The surface this nanobody covers lies on the regulator of nucleoside diphosphate kinase from Algoriphagus. It takes in a helix near the N-terminus, the neighbouring strands and loops, and the C-terminal tail.

The target sequence is: MKLQLKESDYLIIRSLITNSKTQIPLNEKLKLEEEIQKSRIIKDRNFPPDVVCLGCRVEILDLNSMIKNTLIIVLPEEARIKEQKVSLFAPLAIALLGEKEGQIIQWKVQRGTLRLKIIKVEQAVD

Our starting nanobody is: DVQLVESGGGSVQAGGSLRLSCAASGRTSSIYLMAWFRQAPGKEREFVVAINWINGIASYADSVKGRFTISVDNAKDTVYLQMNSLKPEDTAVYYCAAVARRRRTYGYREYWGLGTQVTVSS

A model of the two together, with the target as the first chain:
């Protein structure tokens, strides 16, 4: 499945993973490097409004528990769990990045695989 | 908003050098990174290099590694692209871009200059 990546996000991610002092677990770094190499880079003005990108508020539904969660994908230094601000490098954020509203993603956790439906994507606006 | 003005383009023989400048103005404190892209006639725009505005760490496209060097002068809010060992294939309009934080949200926005022509003759 081809990742749709907003051009500004591509530039930011490329900058972060090039920096040797960026603190990201190695397997997340390698996965992100692989995914951006496969991605289709889309100019910011052409980026679909229903695709997850940096700065998005994302509402997800766990299809097993039927529990809804909301998160905002932010830079690592901006992450604050109490405010539902999740680092771009967190495994859940990586799994959501570039996915479209209405899609179901499979997210592997220690206890198995969760099925999460993306209910709503709200992109940042000025 | 951020405004970008490129300069330093021109014509040079293959093997020569040019130095491009991109001066930023406006909300320059919101800039996260600066980048150069280029577009040759009949081709899609392609990434050349990006540099983090604060820490100066750069990421180069493979086609220019070892030949191009980017730097930042934060006192002048300007980035420079030193282009050495130029090839006819480097002929393009070079565009400066900035990725900046939005005012009220955690998102980012691109700003673009109008471009500067670089021509490399055989």
């Amino acid at each position: 499945m081809k990742l749709q990546l907003k051009e500004s996000d591509y530039l930011i991610i490329r900058s972060l993973i090039t920096n040797s002092k960026t603190q990201i677990p190695l397997n997340e770094k390698l996965k992100l490097e692989e995914e951006i190499q496969k991605s289709r880079i889309i100019k910011d003005r052409n980026f679909p409004p229903d695709v997850v990108c940096l700065g998005c508020r994302v509402e997800i539904l766990d299809l097993n528990s039927m529990i809804k969660n909301t998160l905002i994908i932010v830079l690592p230094e901006e992450a604050r769990i109490k405010e539902q601000k999740v680092s771009l490098f967190a495994p859940l954020a990586i799994a959501l990045l570039g996915e479209k509203e209405g899609q179901i993603i499979q997210w592997k956790v220690q206890r198995g695989t969760l099925r999460l439906k993306i209910i709503k994507v709200e992109q940042a606006v000025d | 908003d951020v405004q970008l003005v490129e300069s330093g383009g021109g014509s040079v023989q293959a093997g020569g050098s040019l130095r491009l400048s991109c001066a930023a103005s406006g909300r320059t404190s919101s800039i996260y990174l600066m980048a150069w892209f280029r577009q040759a006639p009949g081709k899609e725009r392609e990434f050349v290099v990006a540099i983090n505005w604060i820490n100066g760490i750069a990421s180069y496209a493979d086609s220019v590694k070892g030949r191009f060097t980017i730097s930042v002068d934060n006192a002048k809010d300007t980035v420079y692209l030193q282009m050495n060992s130029l090839k006819p294939e480097d002929t393009a309009v070079y565009y400066c871009a900035a990725v900046a934080r939005r005012r009220r949200t955690y998102g980012y926005r691109e700003y673009w200059g109008l471009g500067t022509q670089v021509t490399v003759s055989s």

Residues are numbered sequentially along each chain, without an antibody numbering scheme. Every structure and every effect on binding here comes from computation, not experiment. We compare each mutant with the incumbent, the best design so far.

## Position 33

From what the model says, Leu33Phe likely diminishes binding sharply. This CDR1 leucine rests against the target's Leu11 and Ile12, and with phenylalanine no reliable complex emerges. The rigid ring may be too bulky for that spot.

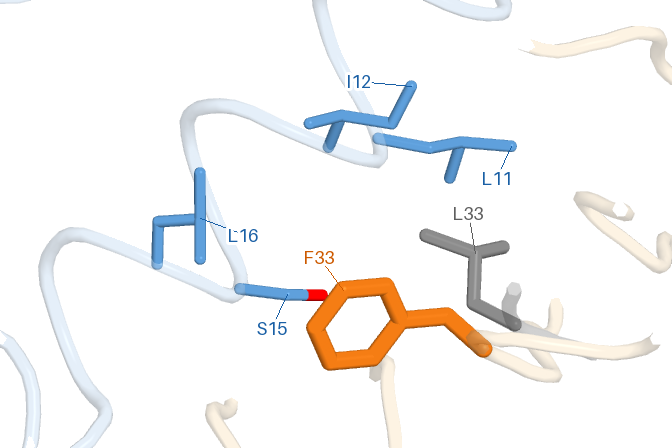
Leu33Phe near the target's Leu11, Ile12, Ser15 and Leu16, with the old side chain gray, the new one orange and target residues blue. Throughout, dashed lines are the polar contacts of just the one model drawn; some don't hold up in repeat predictions, and the text doesn't count them.

## Position 52

With Asn52Asp applied, predicted binding is maintained. Either CDR2 side chain only grazes the target's Ser15. Elsewhere, the binder's Arg101 loses its salt bridge to the target's Glu78, at no evident cost. We keep the starting design.

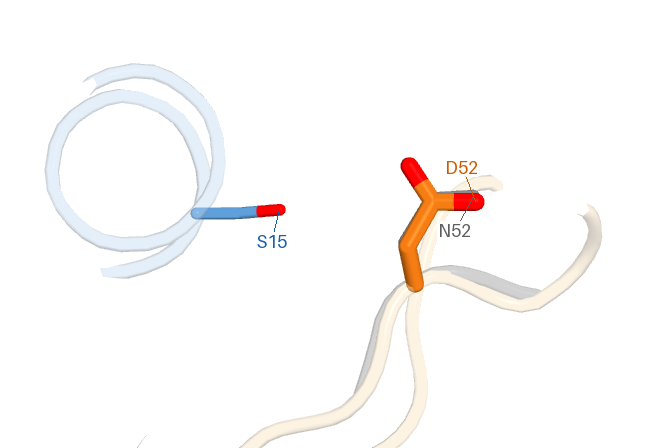
Asn52Asp beside the target's Ser15.

## Position 106

The binder is changed by Tyr106Leu, with no net effect on modelled binding. This CDR3 tyrosine lies against the target's Val74, Glu78 and Lys85, hydrogen-bonding to the lysine. Leucine retains only the packing against Lys85, so the other contacts seem dispensable. The incumbent stays.

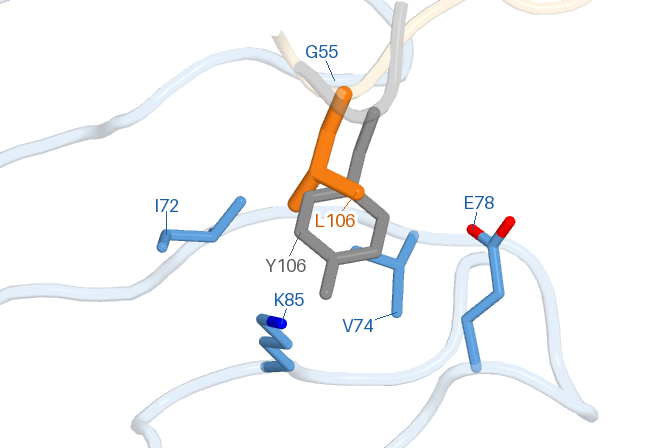
Tyr106Leu with the target's Val74, Glu78 and Lys85.

## Positions 99, 102 and 110

The model says Val99Thr + Arg102Ser + Glu110Gln likely diminishes binding. In CDR3, Thr99 loses valine's contact with the target's Leu11, and Ser102 gives up the salt bridge to its Asp126. Gln110 removes a negative charge near the target's Glu7 and Asp44, but any relief is apparently outweighed. We cannot single out one swap, and keep none.

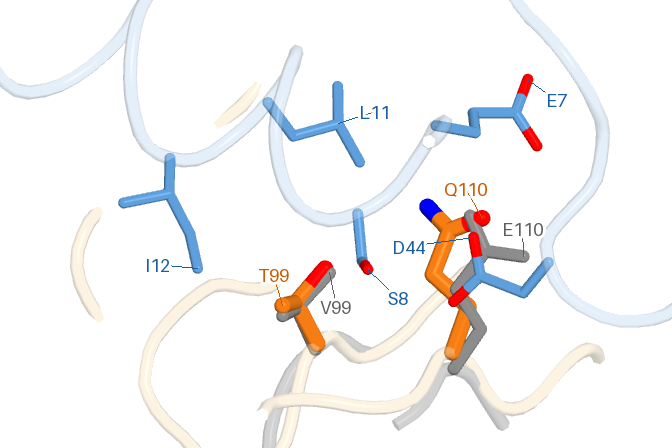
Glu110Gln and Val99Thr with the target's Glu7, Ser8, Leu11, Ile12 and Asp44.

## Position 54

With Ile54Arg applied, computed binding is enhanced. Neither side chain at this CDR2 position touches the target consistently, so contacts do not explain the gain. Arginine may simply suit an exposed site better. This mutant becomes the incumbent.

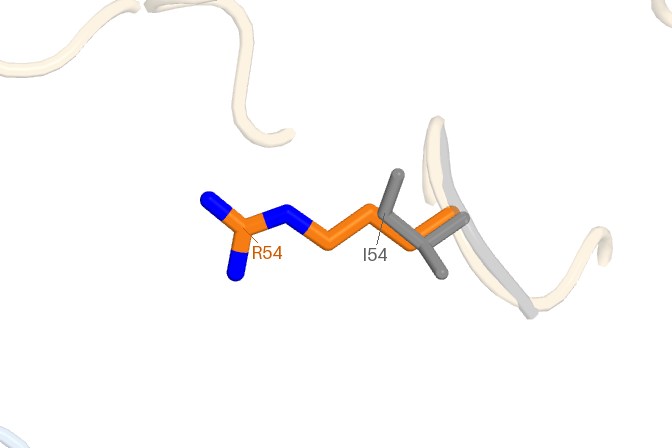
Ile54Arg, with no target residue close enough to draw.

## Positions 59, 101 and 105

Next comes Ser59Glu + Arg101Leu + Thr105Leu, and what follows for predicted binding is severe impairment. In the incumbent, Ser59 of CDR2 hydrogen-bonds to the target's Arg14, while in CDR3 Arg101 pairs with the target's Glu78 and Thr105 touches its Ala124. The mutant cannot be placed with confidence, so we cannot apportion the damage.

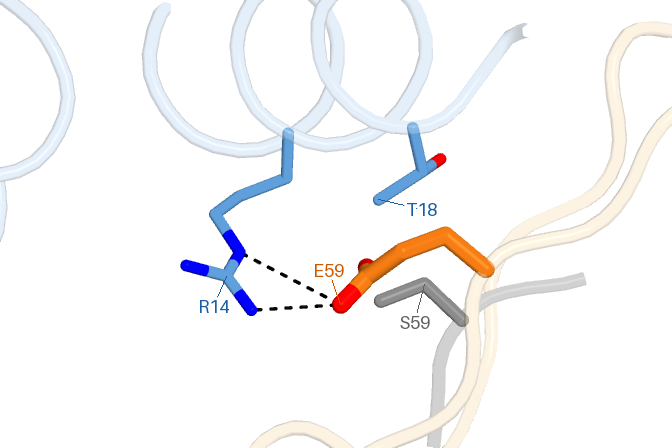
Ser59Glu beside the target's Arg14 and Thr18.

## Position 104

From what the model says, Arg104Gly likely enhances binding. This CDR3 position has no lasting target contact before or after. However, the binder's Glu110 gains a hydrogen bond to the backbone of the target's Asp44, so glycine perhaps lets the loop settle differently. We carry it forward alongside Arg54.

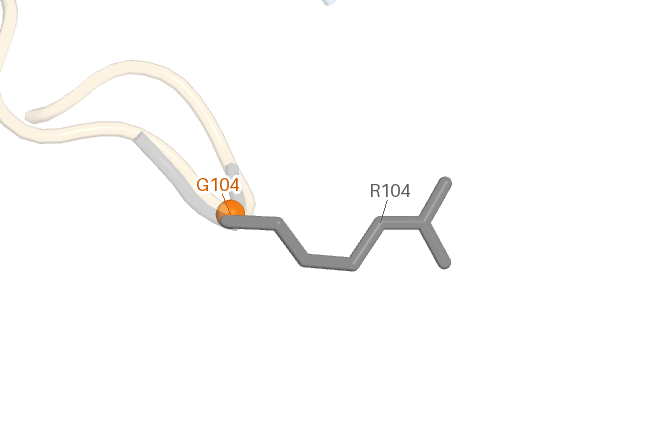
Arg104Gly, with no target residue within drawing range.

## Positions 33, 106 and 107

With Leu33Phe + Tyr106Leu + Gly107Asp applied, modelled binding is greatly reduced. Phe33 meets the target's Ser15 instead of Leu11 and Ile12. In CDR3, Leu106 moves to the target's Val125 and Asp126, and Asp107 forms a salt bridge with its Lys6. Framework contacts shift too, suggesting a displaced binder. Leu33Phe was costly alone and could account for much of this.

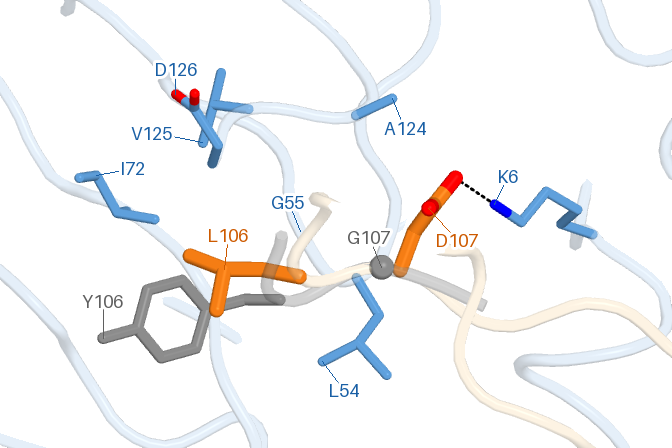
Tyr106Leu and Gly107Asp with the target's Lys6, Ala124, Val125 and Asp126.

## Position 101

The binder is changed by Arg101Thr, and expected binding is badly impaired. Arginine reaches the target's Glu78, whereas threonine leaves us without a trustworthy complex. Since that salt bridge vanished harmlessly with Asn52Asp, charge is probably not the whole story. A short, branched side chain may also unsettle CDR3.

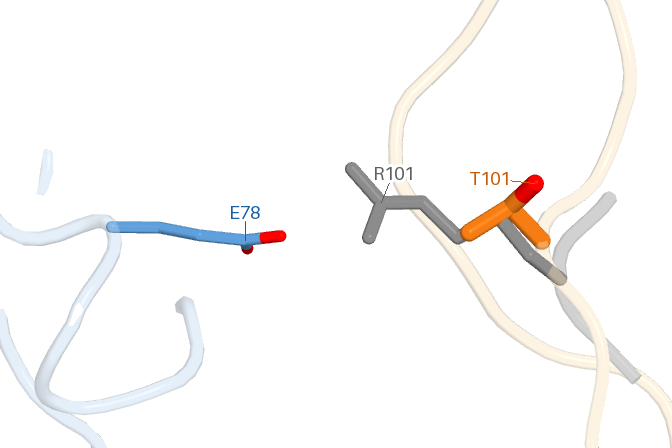
Arg101Thr near the target's Glu78.

## Positions 32, 102 and 110

According to the model, Tyr32Met + Arg102Gly + Glu110Ser likely diminishes binding a great deal. In CDR1, Tyr32 covers the target's Ile12 and Leu75, but methionine merely brushes Leu75. Gly102 forfeits the salt bridge to the target's Asp126. Ser110 hydrogen-bonds to the target's Glu7 and Asp44, which apparently cannot compensate. The incumbent stands.

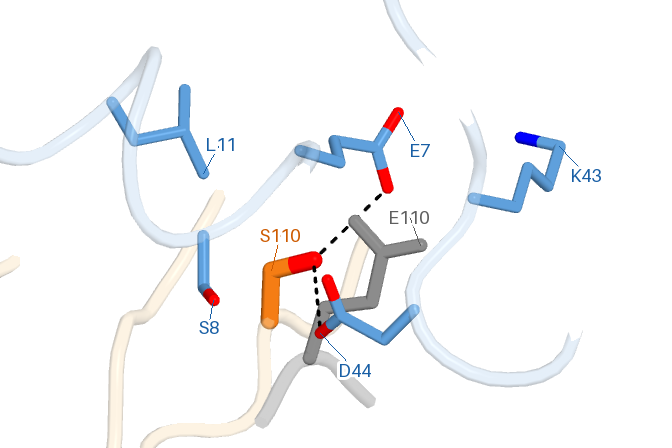
Glu110Ser with the target's Glu7, Ser8 and Asp44.

## Position 109

With Arg109Ile applied, predicted binding holds steady. In the incumbent this CDR3 arginine only skims the target's Ser8 and Asp44, and isoleucine does likewise. So little contact may explain why such different chemistry passes unnoticed. Arginine stays.

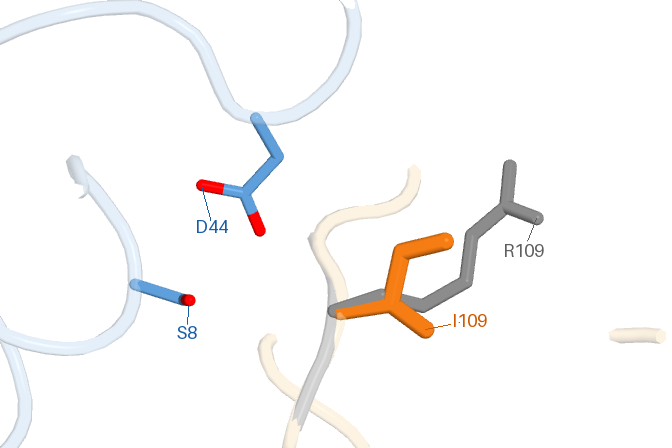
Arg109Ile near the target's Ser8 and Asp44.

## Positions 55, 57 and 108

The binder now takes Asn55Leu + Ile57Gly + Tyr108Trp, and what follows for computed binding is enhancement. In CDR2, Gly57 largely releases the target's Asn19, while Leu55 settles against it and makes a backbone hydrogen bond to the target's Lys21. The binder's Asn52 and Gly56 gain hydrogen bonds to the target's Ser15 and Asn19, respectively.

In CDR3, Trp108 keeps tyrosine's partners on the target: Ile12, Leu54 and Leu75, plus a backbone hydrogen bond to Lys6. A reseated CDR2 or a broader ring on that hydrophobic patch could each help, and we cannot separate them. All three swaps join the incumbent.

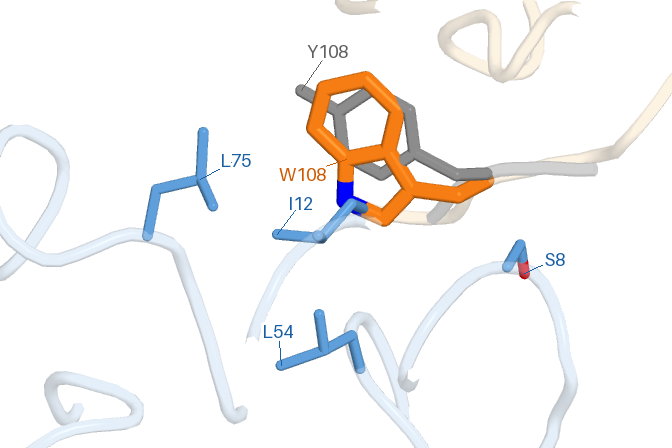
Tyr108Trp with the target's Ser8, Ile12, Leu54 and Leu75.

## Positions 32, 56 and 107

The model says Tyr32Trp + Gly56Arg + Gly107Asn likely diminishes binding steeply. Trp32 extends its contacts to the target's Ser15 and Leu16, and Asn107 hydrogen-bonds to the backbone of the target's Leu54 and Ala124. But Arg56 loses glycine's bond to the target's Asn19, and the hydrogen bonds from the binder's Asn52 and Leu55 disappear. Disrupting CDR2 plausibly outweighs the additions, though no swap is isolated.

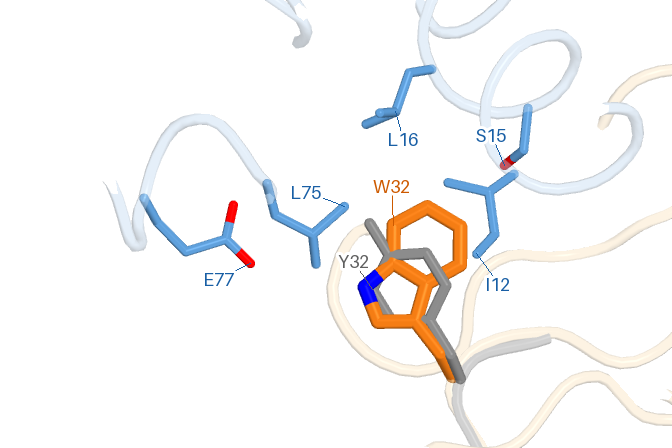
Tyr32Trp with the target's Ile12, Ser15, Leu16 and Leu75.

## Positions 33, 101 and 102

With Leu33Ile + Arg101Tyr + Arg102Lys applied, modelled binding is maintained. Ile33 still touches the target's Ile12, though not Leu11. Tyr101 hydrogen-bonds to the target's Glu78, suggesting that a long polar side chain can stand in for arginine. Lys102 lies against the target's Asp126 without a salt bridge and hydrogen-bonds to the backbone of its Ala124. We keep the incumbent.

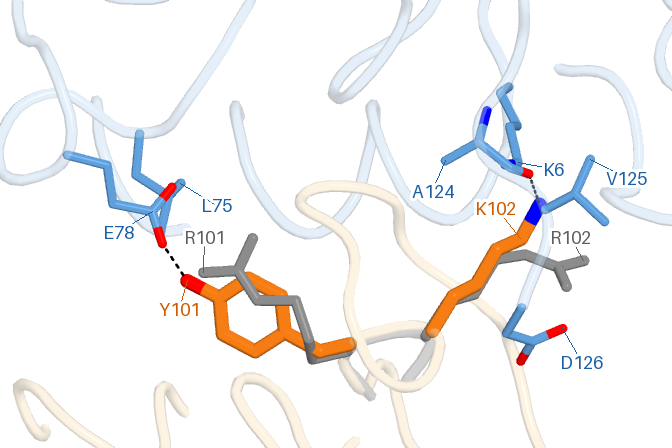
Arg102Lys and Arg101Tyr with the target's Glu78, Ala124 and Asp126.

## Position 108

The swap is Trp108Glu, and what follows for predicted binding is heavy impairment. Glutamate still touches the target's Ile12 and Leu75, but loses its Leu54 and the backbone bond to its Lys6. Putting a charge on this greasy patch is probably expensive, and new salt bridges from the binder's Arg54 and Arg109 do not rescue it.

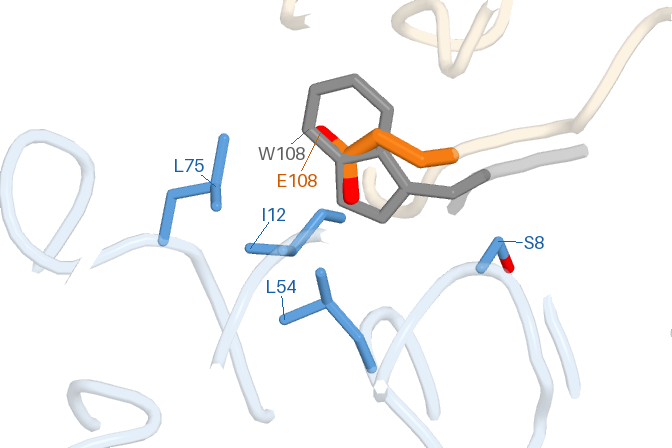
Trp108Glu with the target's Ile12, Leu54 and Leu75.

## Position 32

From what the model says, Tyr32Met alone likely diminishes binding drastically. Without the ring against the target's Ile12 and Leu75, no dependable binding arrangement is found. Flexible methionine seems a poor substitute for that flat surface, and may explain much of the earlier loss with Tyr32Met + Arg102Gly + Glu110Ser.

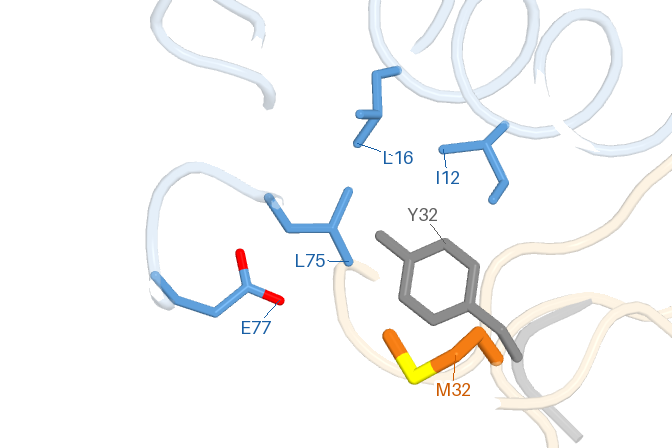
Tyr32Met with the target's Ile12, Leu16 and Leu75.

## Position 110

With Glu110Pro applied, expected binding is maintained. Glutamate hydrogen-bonds with the target's Asp44, but sits close to the negative charges of that residue and the target's Glu7. Proline simply rests against Asp44. Lost bonds and lost repulsion may cancel, and the incumbent remains.

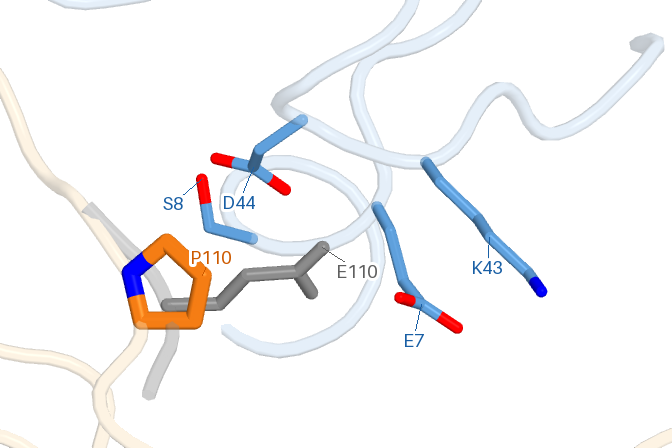
Glu110Pro with the target's Glu7 and Asp44.

## What the target wants

The best design carries Ile54Arg + Asn55Leu + Ile57Gly + Arg104Gly + Tyr108Trp. It is predicted to bind far better than the start, with a confidently modelled interface.

Its sequence is: DVQLVESGGGSVQAGGSLRLSCAASGRTSSIYLMAWFRQAPGKEREFVVAINWRLGGASYADSVKGRFTISVDNAKDTVYLQMNSLKPEDTAVYYCAAVARRRGTYGWREYWGLGTQVTVSS

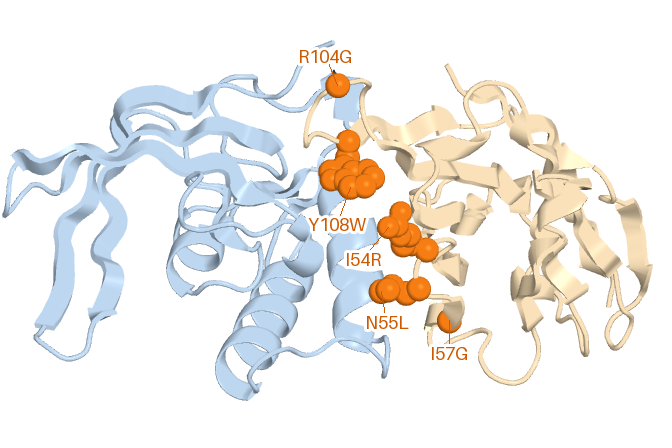
The final complex, target pale blue and binder pale orange, with side chains that differ from the start as orange spheres.

The predictions favor covering the target's hydrophobic Leu11, Ile12, Leu54 and Leu75. On the binder, that means tyrosine at 32, an aliphatic residue such as leucine at 33, and an aromatic ring at 108, with Val99 alongside.

Around that core, they favor a long polar side chain at binder position 101 facing the target's Glu78, and probably a basic one at 102 near its Asp126. In CDR2, Leu55, Gly56 and Gly57 go with hydrogen bonding to the end of the target's helix. Arg54 and Gly104 are favored despite lacking steady contacts, while binder positions 106, 109 and 110 tolerate the single swaps tried.

They argue against methionine at binder position 32, phenylalanine at 33, threonine at 101 and glutamate at 108, and against adding contacts at the edges while disturbing the hydrophobic core or CDR2.